Editing a minibinder against a DUF4265 domain-containing protein

The target was a DUF4265 domain-containing protein with this sequence: MDKIMLRLTVVDDYPPVASEGVWAEQQPDGLYRIANLPFYSQDVCYDDEVAVQVEADGLKWFRQVGRSSGNSTLRVVFFKAGRVRIPEVLERINALGCRWEGMSQAFFAVNVPASVPLDSVLEYLQACVDQDWLDYESGLLRQ

The starting minibinder was: RRSFKEFYREVGRKAKKIIRENQVKSLDDLFFEVAEDWEEWDDDELDFVSDPNIAQVFLDSVINGSFDGFDIEIYRNSQ

Predicted structure:
């Protein structure tokens, strides 16, 4: 596994950092397959195969998507009222066909495969928003 | 209710202010200063910033500069 750096466009102090590191595995053709869910990037999803460039700092920086996975990314922050619901919500996200990774106990990224209707996931998340359990935002959407 | 971005920005603004004003250099010092300033934080914000990974994002952002390459070690917090 190699670390790939993703540049982030910071607007109004969000995201809180100017770059984000992700794990990737080099493919036979030299592209790198992204191996975890980005928490801030608007440019790449899990399982995308990307071109990188080693820059003067010695780090591998993302340049462009070479082969799209077709995946989309959503991000979820749970509020205190939703804390007891987190296992239920994550299980339902899995049941809808999605995977998730947590940066914290309250902040998660969700991968939505091309085979899973994005609207079905958004409908469920909106129901959770209506309960005041969480709010969500879109990462890169491909549907 | 507030949006994802507005919530995250506000938590970050408060945390970064504490870090700069108190010259915080460790998570333990950050958590101490947040606890001293508890009246400025609502319950959702305290819950969010109290996570070591979230707090580390803000600490590293201030120490390394807002737009410098910050390397976040992201793990799966598996269920």
């Amino acid at each position: 596994m190699d670390k790939i750096m993703l540049r982030l466009t910071v607007v109004d102090d969000y995201p809180p950092v100017a770059s984000e590191g992700v794990w990737a595995e080099q493919q036979p053709d030299g592209l790198y397959r992204i191996a975890n869910l980005p928490f801030y990037s608007q440019d790449v999803c899990y399982d995308d195969e990307v071109a990188v460039q080693v820059e003067a700092d010695g780090l591998k920086w993302f340049r462009q998507v070479g082969r799209s996975s077709g995946n989309s990314t959503l991000r979820v922050v749970f509020f205190k009222a939703g804390r007891v619901r987190i296992p239920e919500v994550l299980e339902r996200i899995n049941a809808l066909g999605c995977r998730w990774e947590g940066m914290s106990q309250a902040f998660f990224a969700v991968n939505v495969p091309a085979s899973v209707p994005l609207d079905s996931v958004l409908e469920y998340l909106q129901a959770c928003v209506d309960q005041d359990w969480l709010d969500y935002e879109s990462g890169l959407l491909r549907q | 209710r507030r949006s994802f971005k507005e919530f995250y920005r506000e938590v970050g603004r408060k945390a970064k202010k504490i870090i700069r004003e108190n010259q915080v250099k460790s998570l333990d010092d950050l958590f101490f200063e947040v606890a001293e300033d508890w009246e400025e934080w609502d319950d959702d914000e305290l819950d969010f910033v109290s996570d070591p990974n979230i707090a580390q994002v803000f600490l590293d952002s201030v120490i390394n500069g807002s737009f410098d390459g910050f390397d976040i070690e992201i793990y799966r917090n598996s269920q």

All structures and outcomes here were computed, and none of the binding has been checked by experiment.

The first trial, Y75L with N77Q, left predicted binding about the same. Both sites lay in the binder's C-terminal loop. Leucine only grazed the target's G102, as tyrosine had, while the longer glutamine rested on the target's W100 instead of G102. The starting design remained the parent sequence, the best so far and the basis for further edits.

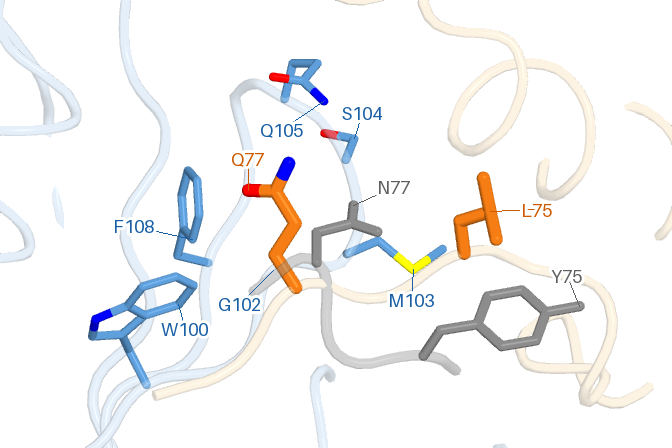
Y75L and N77Q near the target's W100 and G102, with old side chains gray, new ones orange and target residues blue. These views use one predicted model apiece and draw its polar contacts as dashes; only those that persist from model to model count as bonds in the text.

Trial 2 paired E73I with Y75F, and computed binding hardly moved. In the same loop, I73 brushed the target's G102, while F75 formed a backbone hydrogen bond with it and packed against the target's S104. Losing the salt bridge from binder D71 to target K3 may have offset these gains.

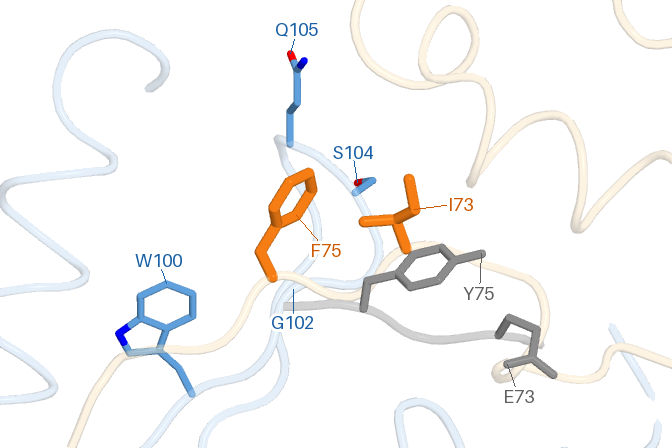
E73I and Y75F near the target's G102 and S104, with the old binder overlaid on the new pose.

With F4R and S61D, trial 3 came out far behind in the prediction, with no reliable placement on the target. F4, in the binder's first helix, had nestled among the target's Y14, V76, V77 and F107. S61, in the fourth helix, had hydrogen-bonded to the backbone of the target's P16. Putting a charge in the largely nonpolar pocket around F4 was probably costly, though the aspartate may have contributed.

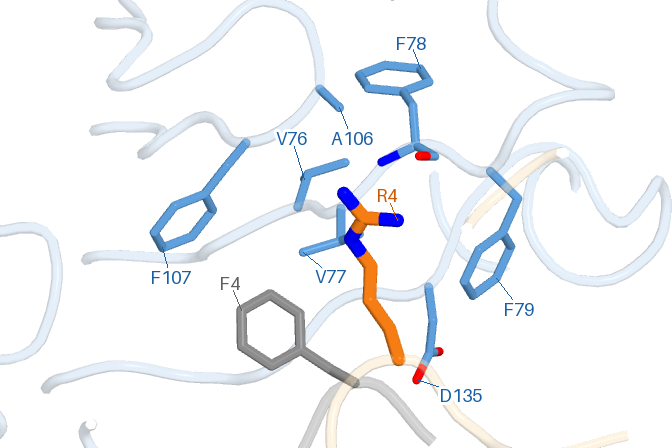
F4R overlaid on the earlier pose, near the target's V76, V77 and F107.

Trial 4, D47W with R76F, made little difference to predicted binding. In the binder's third helix, tryptophan traded a salt bridge with the target's R83 for packing against it and nearby F78, F79 and I86. In the loop, F76 settled against the target's W100, S104 and Q105. The added packing brought no net benefit, and the parent sequence stayed.

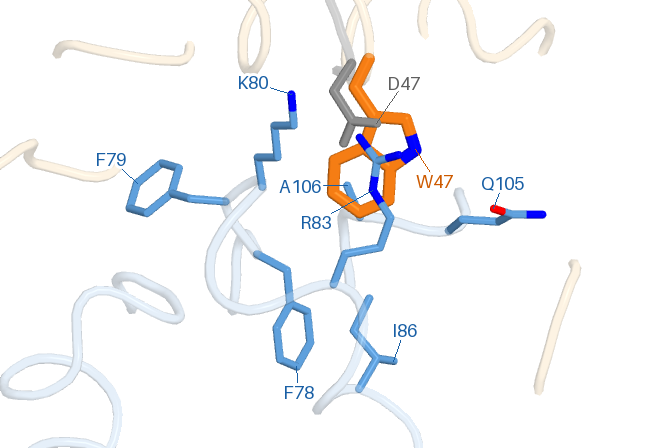
D47W beside the target's F78, F79, R83 and I86.

E73F and S78R, in trial 5, finished roughly level with the parent sequence in the prediction. F73 only skimmed the target's G102 and M103, and R78 lost serine's faint touch on the target's W100. Neither loop residue found a firm partner, which fit the flat result.

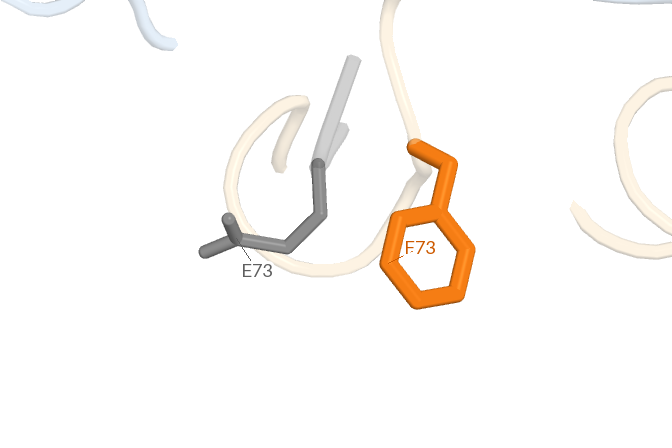
E73F, with the old binder overlaid on the new pose and no target residue close enough to draw.

Trial 6 introduced D44N and I54K, and computed binding fell sharply, leaving the binder's position uncertain. D44, in the third helix, had packed on the target's F79 and hydrogen-bonded to the backbone of its K80. I54, in the fourth, had lain against the target's M103, S104 and F107. Lysine would suit that greasy surface poorly, and neutral asparagine might hold a backbone amide less well than aspartate.

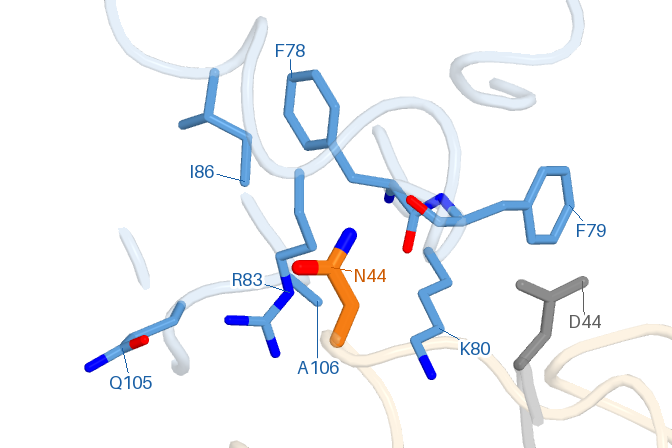
D44N overlaid on the earlier pose, near the target's F79 and K80.

D44L with F70Q made trial 7 a much poorer predicted binder, again without a trustworthy pose. Leucine could not supply a side-chain hydrogen bond to the backbone of the target's K80, and glutamine replaced a loop ring that had packed on the target's V17. Both substitutions for D44 had now fared badly, suggesting that its carboxylate mattered, although neither was tested alone.

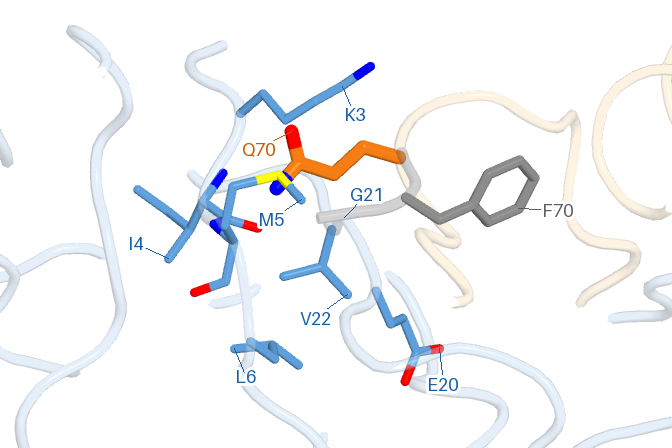
F70Q overlaid on the earlier pose, near the target's K3, M5 and V22.

Trial 8 combined D43Y and N77L and was predicted to weaken binding. Y43, in the third helix, packed on the target's K80, which aspartate had scarcely reached. L77 made a backbone hydrogen bond to the target's G102 in place of packing against it. Removing an acid near a lysine may have hurt, but the contacts gave no clear explanation.

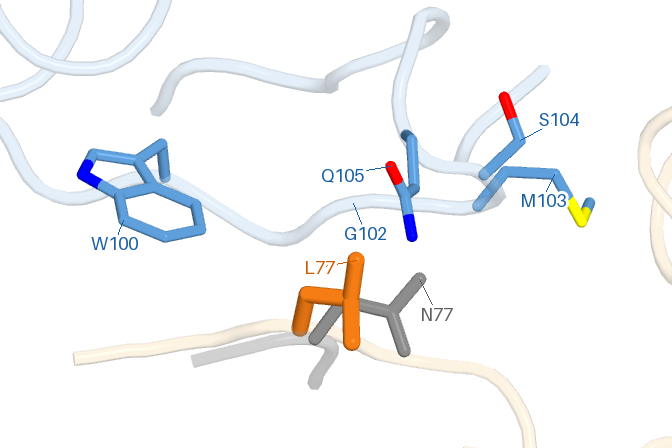
N77L near the target's W100, G102 and M103.

In trial 9, F4L and G69I came out ahead in the prediction. Leucine gave up the target's F107 but kept the rest of the pocket, including the backbone hydrogen bond to the target's D135. G69, just past the binder's strand, had hardly met the target. Isoleucine there packed on the target's V22, W23 and F39 and made a backbone hydrogen bond with its G21. A branched hydrophobic side chain plausibly anchored the loop along this target strand, though the gain belonged to the pair. Both edits entered the parent sequence.

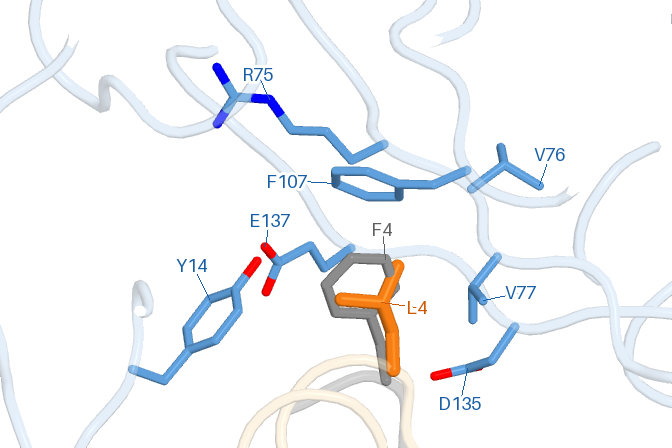
F4L among the target's Y14, V76, V77 and F107.

Trial 10, L4R with D51L, sent computed binding far down and yielded no dependable complex. Arginine again put a charge where a hydrophobic residue had met the target's Y14, V76 and V77. D51, in the loop before the fourth helix, had rested on the target's S104, a small polar partner that probably offered leucine little.

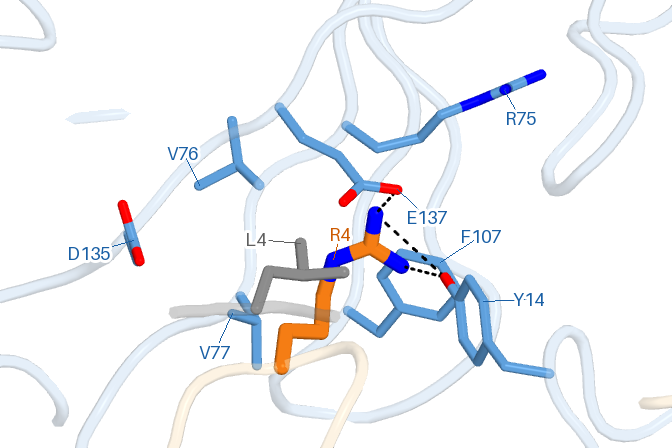
L4R near the target's Y14, V76 and V77.

L4F and N77S gave a poorer predicted binder in trial 11. Phenylalanine recovered its contact with the target's F107. In the current parent sequence, N77 had hydrogen-bonded to the target's N94 and W100 and packed on its R99; the shorter serine held on only to W100. That loss could explain the decline, but so could a preference for leucine at binder position 4.

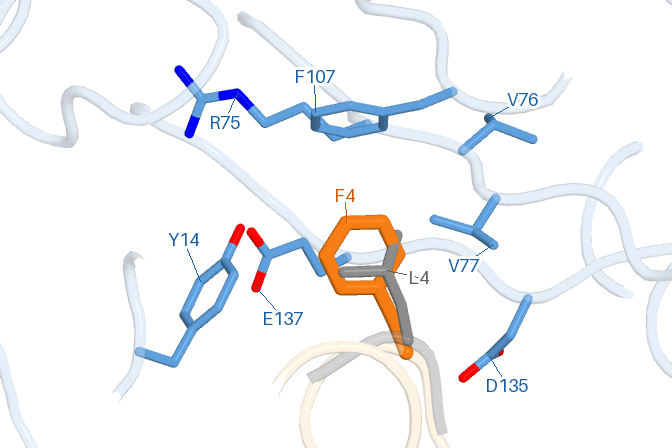
L4F among the target's Y14, V77 and F107.

Trial 12 brought K5E and Y75L, which were predicted to weaken binding greatly, with no convincing bound arrangement. K5, in the first helix, had packed on the target's Y14, and glutamate there might be repelled by the target's nearby D12 and E137. Y75 had by now spread along the target's G102 to Q105, hydrogen-bonding to both. Leucine had been tolerated there in trial 1, which cast suspicion on the charge reversal, although the parent sequence had since changed.

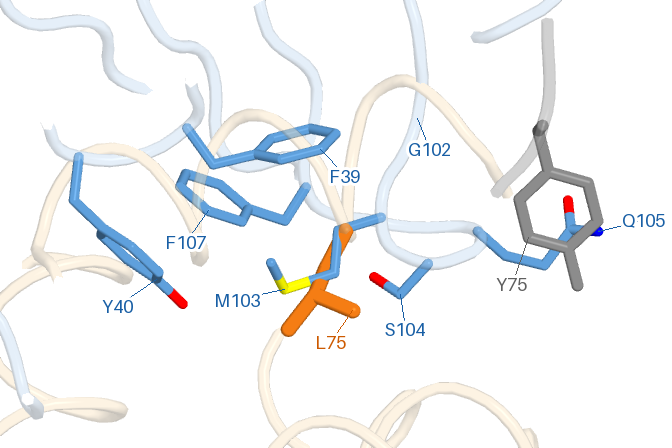
Y75L overlaid on the earlier pose, near the target's G102, S104 and Q105.

Computed binding went down with K5Y and S66K in trial 13. Y5 kept the contact with the target's Y14 and added a hydrogen bond to the backbone of its V11. On the binder's strand, K66 barely reached the target's S19, where serine had packed, and neighboring G65 lost its backbone bond to the target's A18. A loosened strand, or the missing charge at binder position 5, may have outweighed the new bond.

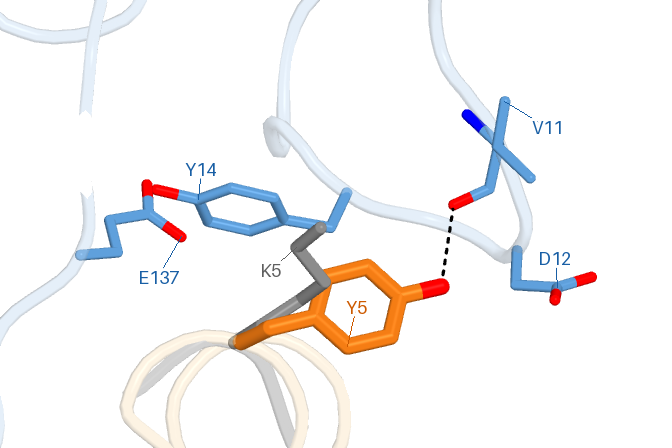
K5Y near the target's V11, D12, Y14 and E137.

I54Y and Y75W put trial 14 well behind in the prediction, by a large margin. Y54 retained isoleucine's partners and added hydrogen bonds to the target's S104 and F107 backbone. W75 lost tyrosine's hydrogen bond to the target's Q105 and its packing on M103. The salt bridge from binder R13 to target D13 also disappeared. Larger rings on the same target loop may have disturbed the overall fit.

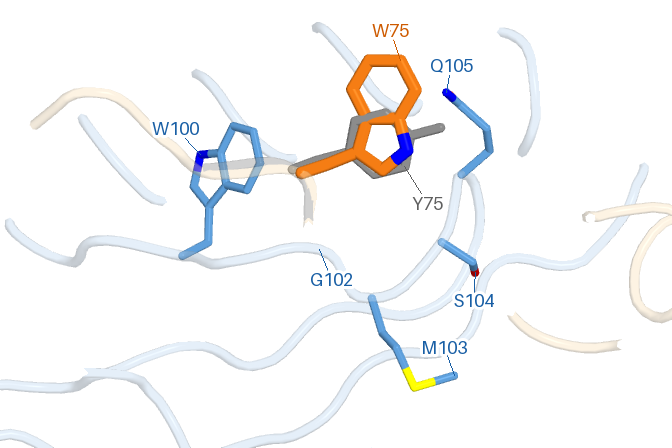
Y75W beside the target's G102, S104 and Q105.

Trial 15, D51Y with Y75A, was a far poorer predicted binder and could not be placed with confidence. Both sites had touched the target's S104. Tyrosine replaced a small acid with a bulky ring, while alanine removed most of the side chain lying along the target's G102 to Q105. Either could have been responsible, though D51 had now been replaced in two large setbacks.

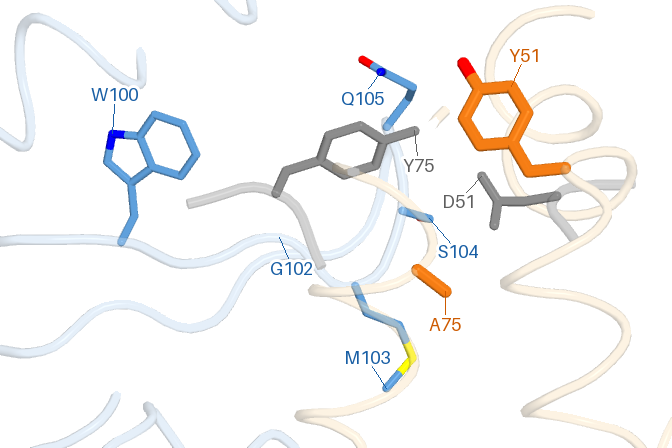
D51Y and Y75A overlaid on the earlier pose, near the target's S104 and Q105.

S61A and S78I, in trial 16, were predicted to strengthen binding. Alanine gave up the hydrogen bond to the target's P16 backbone and made only light contact, but generally suits a helix well. Near the binder's C terminus, I78 packed against the target's L37, Y46 and E101, where serine had merely brushed W100. Binder R76 and N77 also gained hydrogen bonds, to the target's A35 and R99 respectively. Isoleucine may have pinned the tail to a hydrophobic patch that arginine had not engaged in trial 5. Both edits were carried forward.

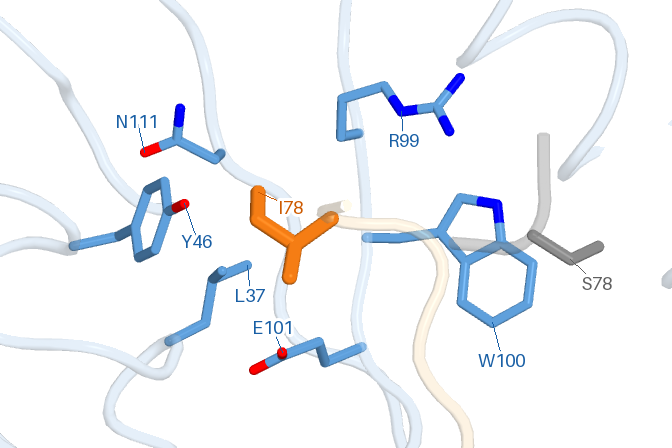
S78I near the target's L37, Y46 and E101, with the old binder overlaid on the new pose.

Trial 17 made E10D and Q23G, and computed binding dropped steeply, with no settled pose. Neither original residue had steadily touched the target, so contacts did not explain it. Aspartate is less comfortable in a helix than glutamate, and glycine makes a loop more flexible, so the binder's own fold may have suffered.

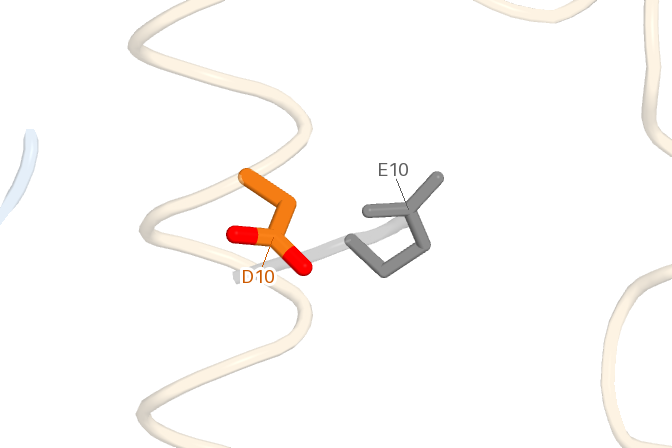
E10D, with no target residue close enough to draw.

R9H with N77A left trial 18 far behind in the prediction, its docking unresolved. R9, in the first helix, had packed on the target's D12 and hydrogen-bonded to its backbone. Histidine is shorter and mostly uncharged, and alanine lacks the amide of N77, which had sat in a hydrogen-bond network with the target's N94, R99 and W100. Both polar attachments were probably compromised.

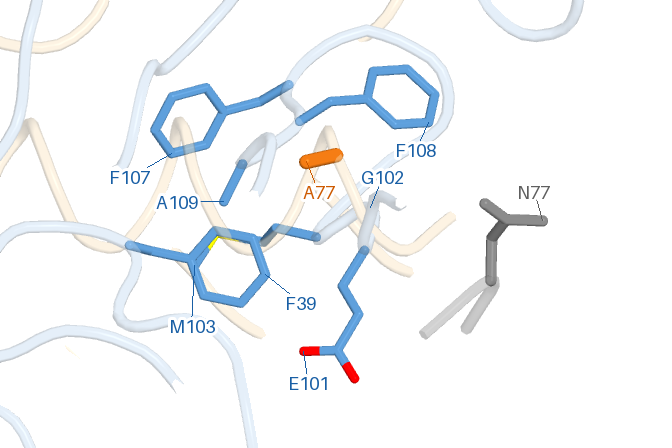
N77A overlaid on the earlier pose, near the target's E101, G102 and M103.

Trial 19, K5R with Y75V, left predicted binding essentially unchanged. Arginine kept lysine's packing and formed a salt bridge with the target's E137. Valine lost the contacts with the target's S104 and Q105, but packed on its W100 and preserved the backbone bond to G102. Positive charge at binder position 5 seemed welcome, and tyrosine at 75 was not indispensable. The parent sequence stayed.

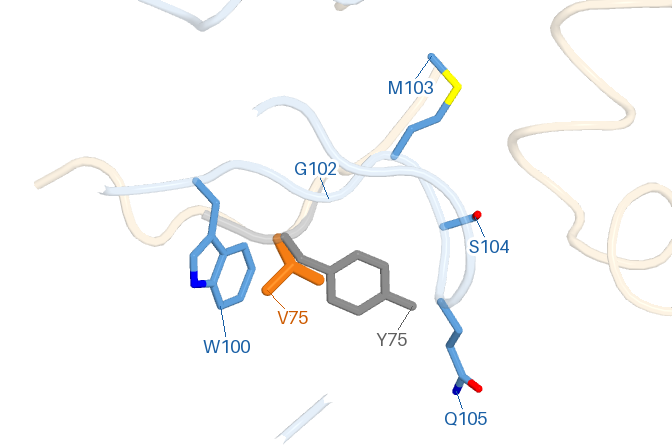
Y75V near the target's W100, G102 and Q105.

The best design was therefore the one from trial 16, carrying F4L, S61A, G69I and S78I. It was a far better predicted binder than the start, with a confidently modelled interface.

Its sequence was: RRSLKEFYREVGRKAKKIIRENQVKSLDDLFFEVAEDWEEWDDDELDFVSDPNIAQVFLDAVINGSFDIFDIEIYRNIQ

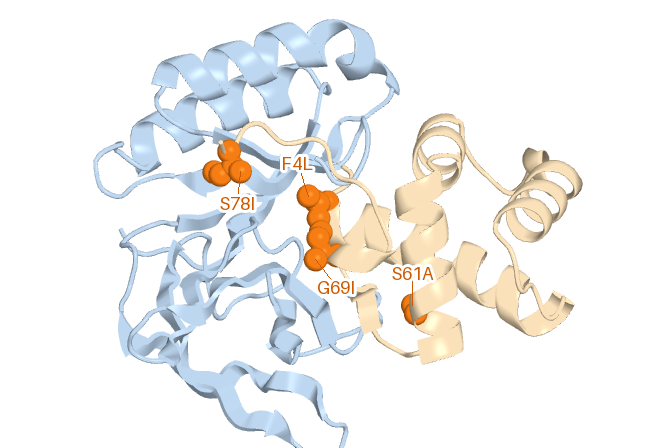
The final complex, with the target pale blue, the binder pale orange and side chains that differ from the start shown as orange spheres.

The predictions favored hydrophobic anchors spread across this target. Binder L4 sat among the target's Y14, V76 and V77, with binder F7, Y8 and F48 covering the surface around the target's V77 and F107. Binder I54 met the target's M103 and F107. Binder F67 and I69 combined nonpolar packing with backbone bonds along the target's S19 to W23, and binder I78 reached the target's L37 and Y46.

Around these anchors, the predictions favored keeping the binder's polar attachments: lysine or arginine at 5 near the target's E137, arginine at 9 for its D12, aspartate at 44 and 51 for its K80 backbone and S104, and asparagine at 77 for its N94, R99 and W100. They argued against charge at binder positions 4 and 54, an acid at 5, extra bulk at 54 and 75 together, and edits that might loosen the fold. Because every trial changed two residues, each single-position preference remained an inference.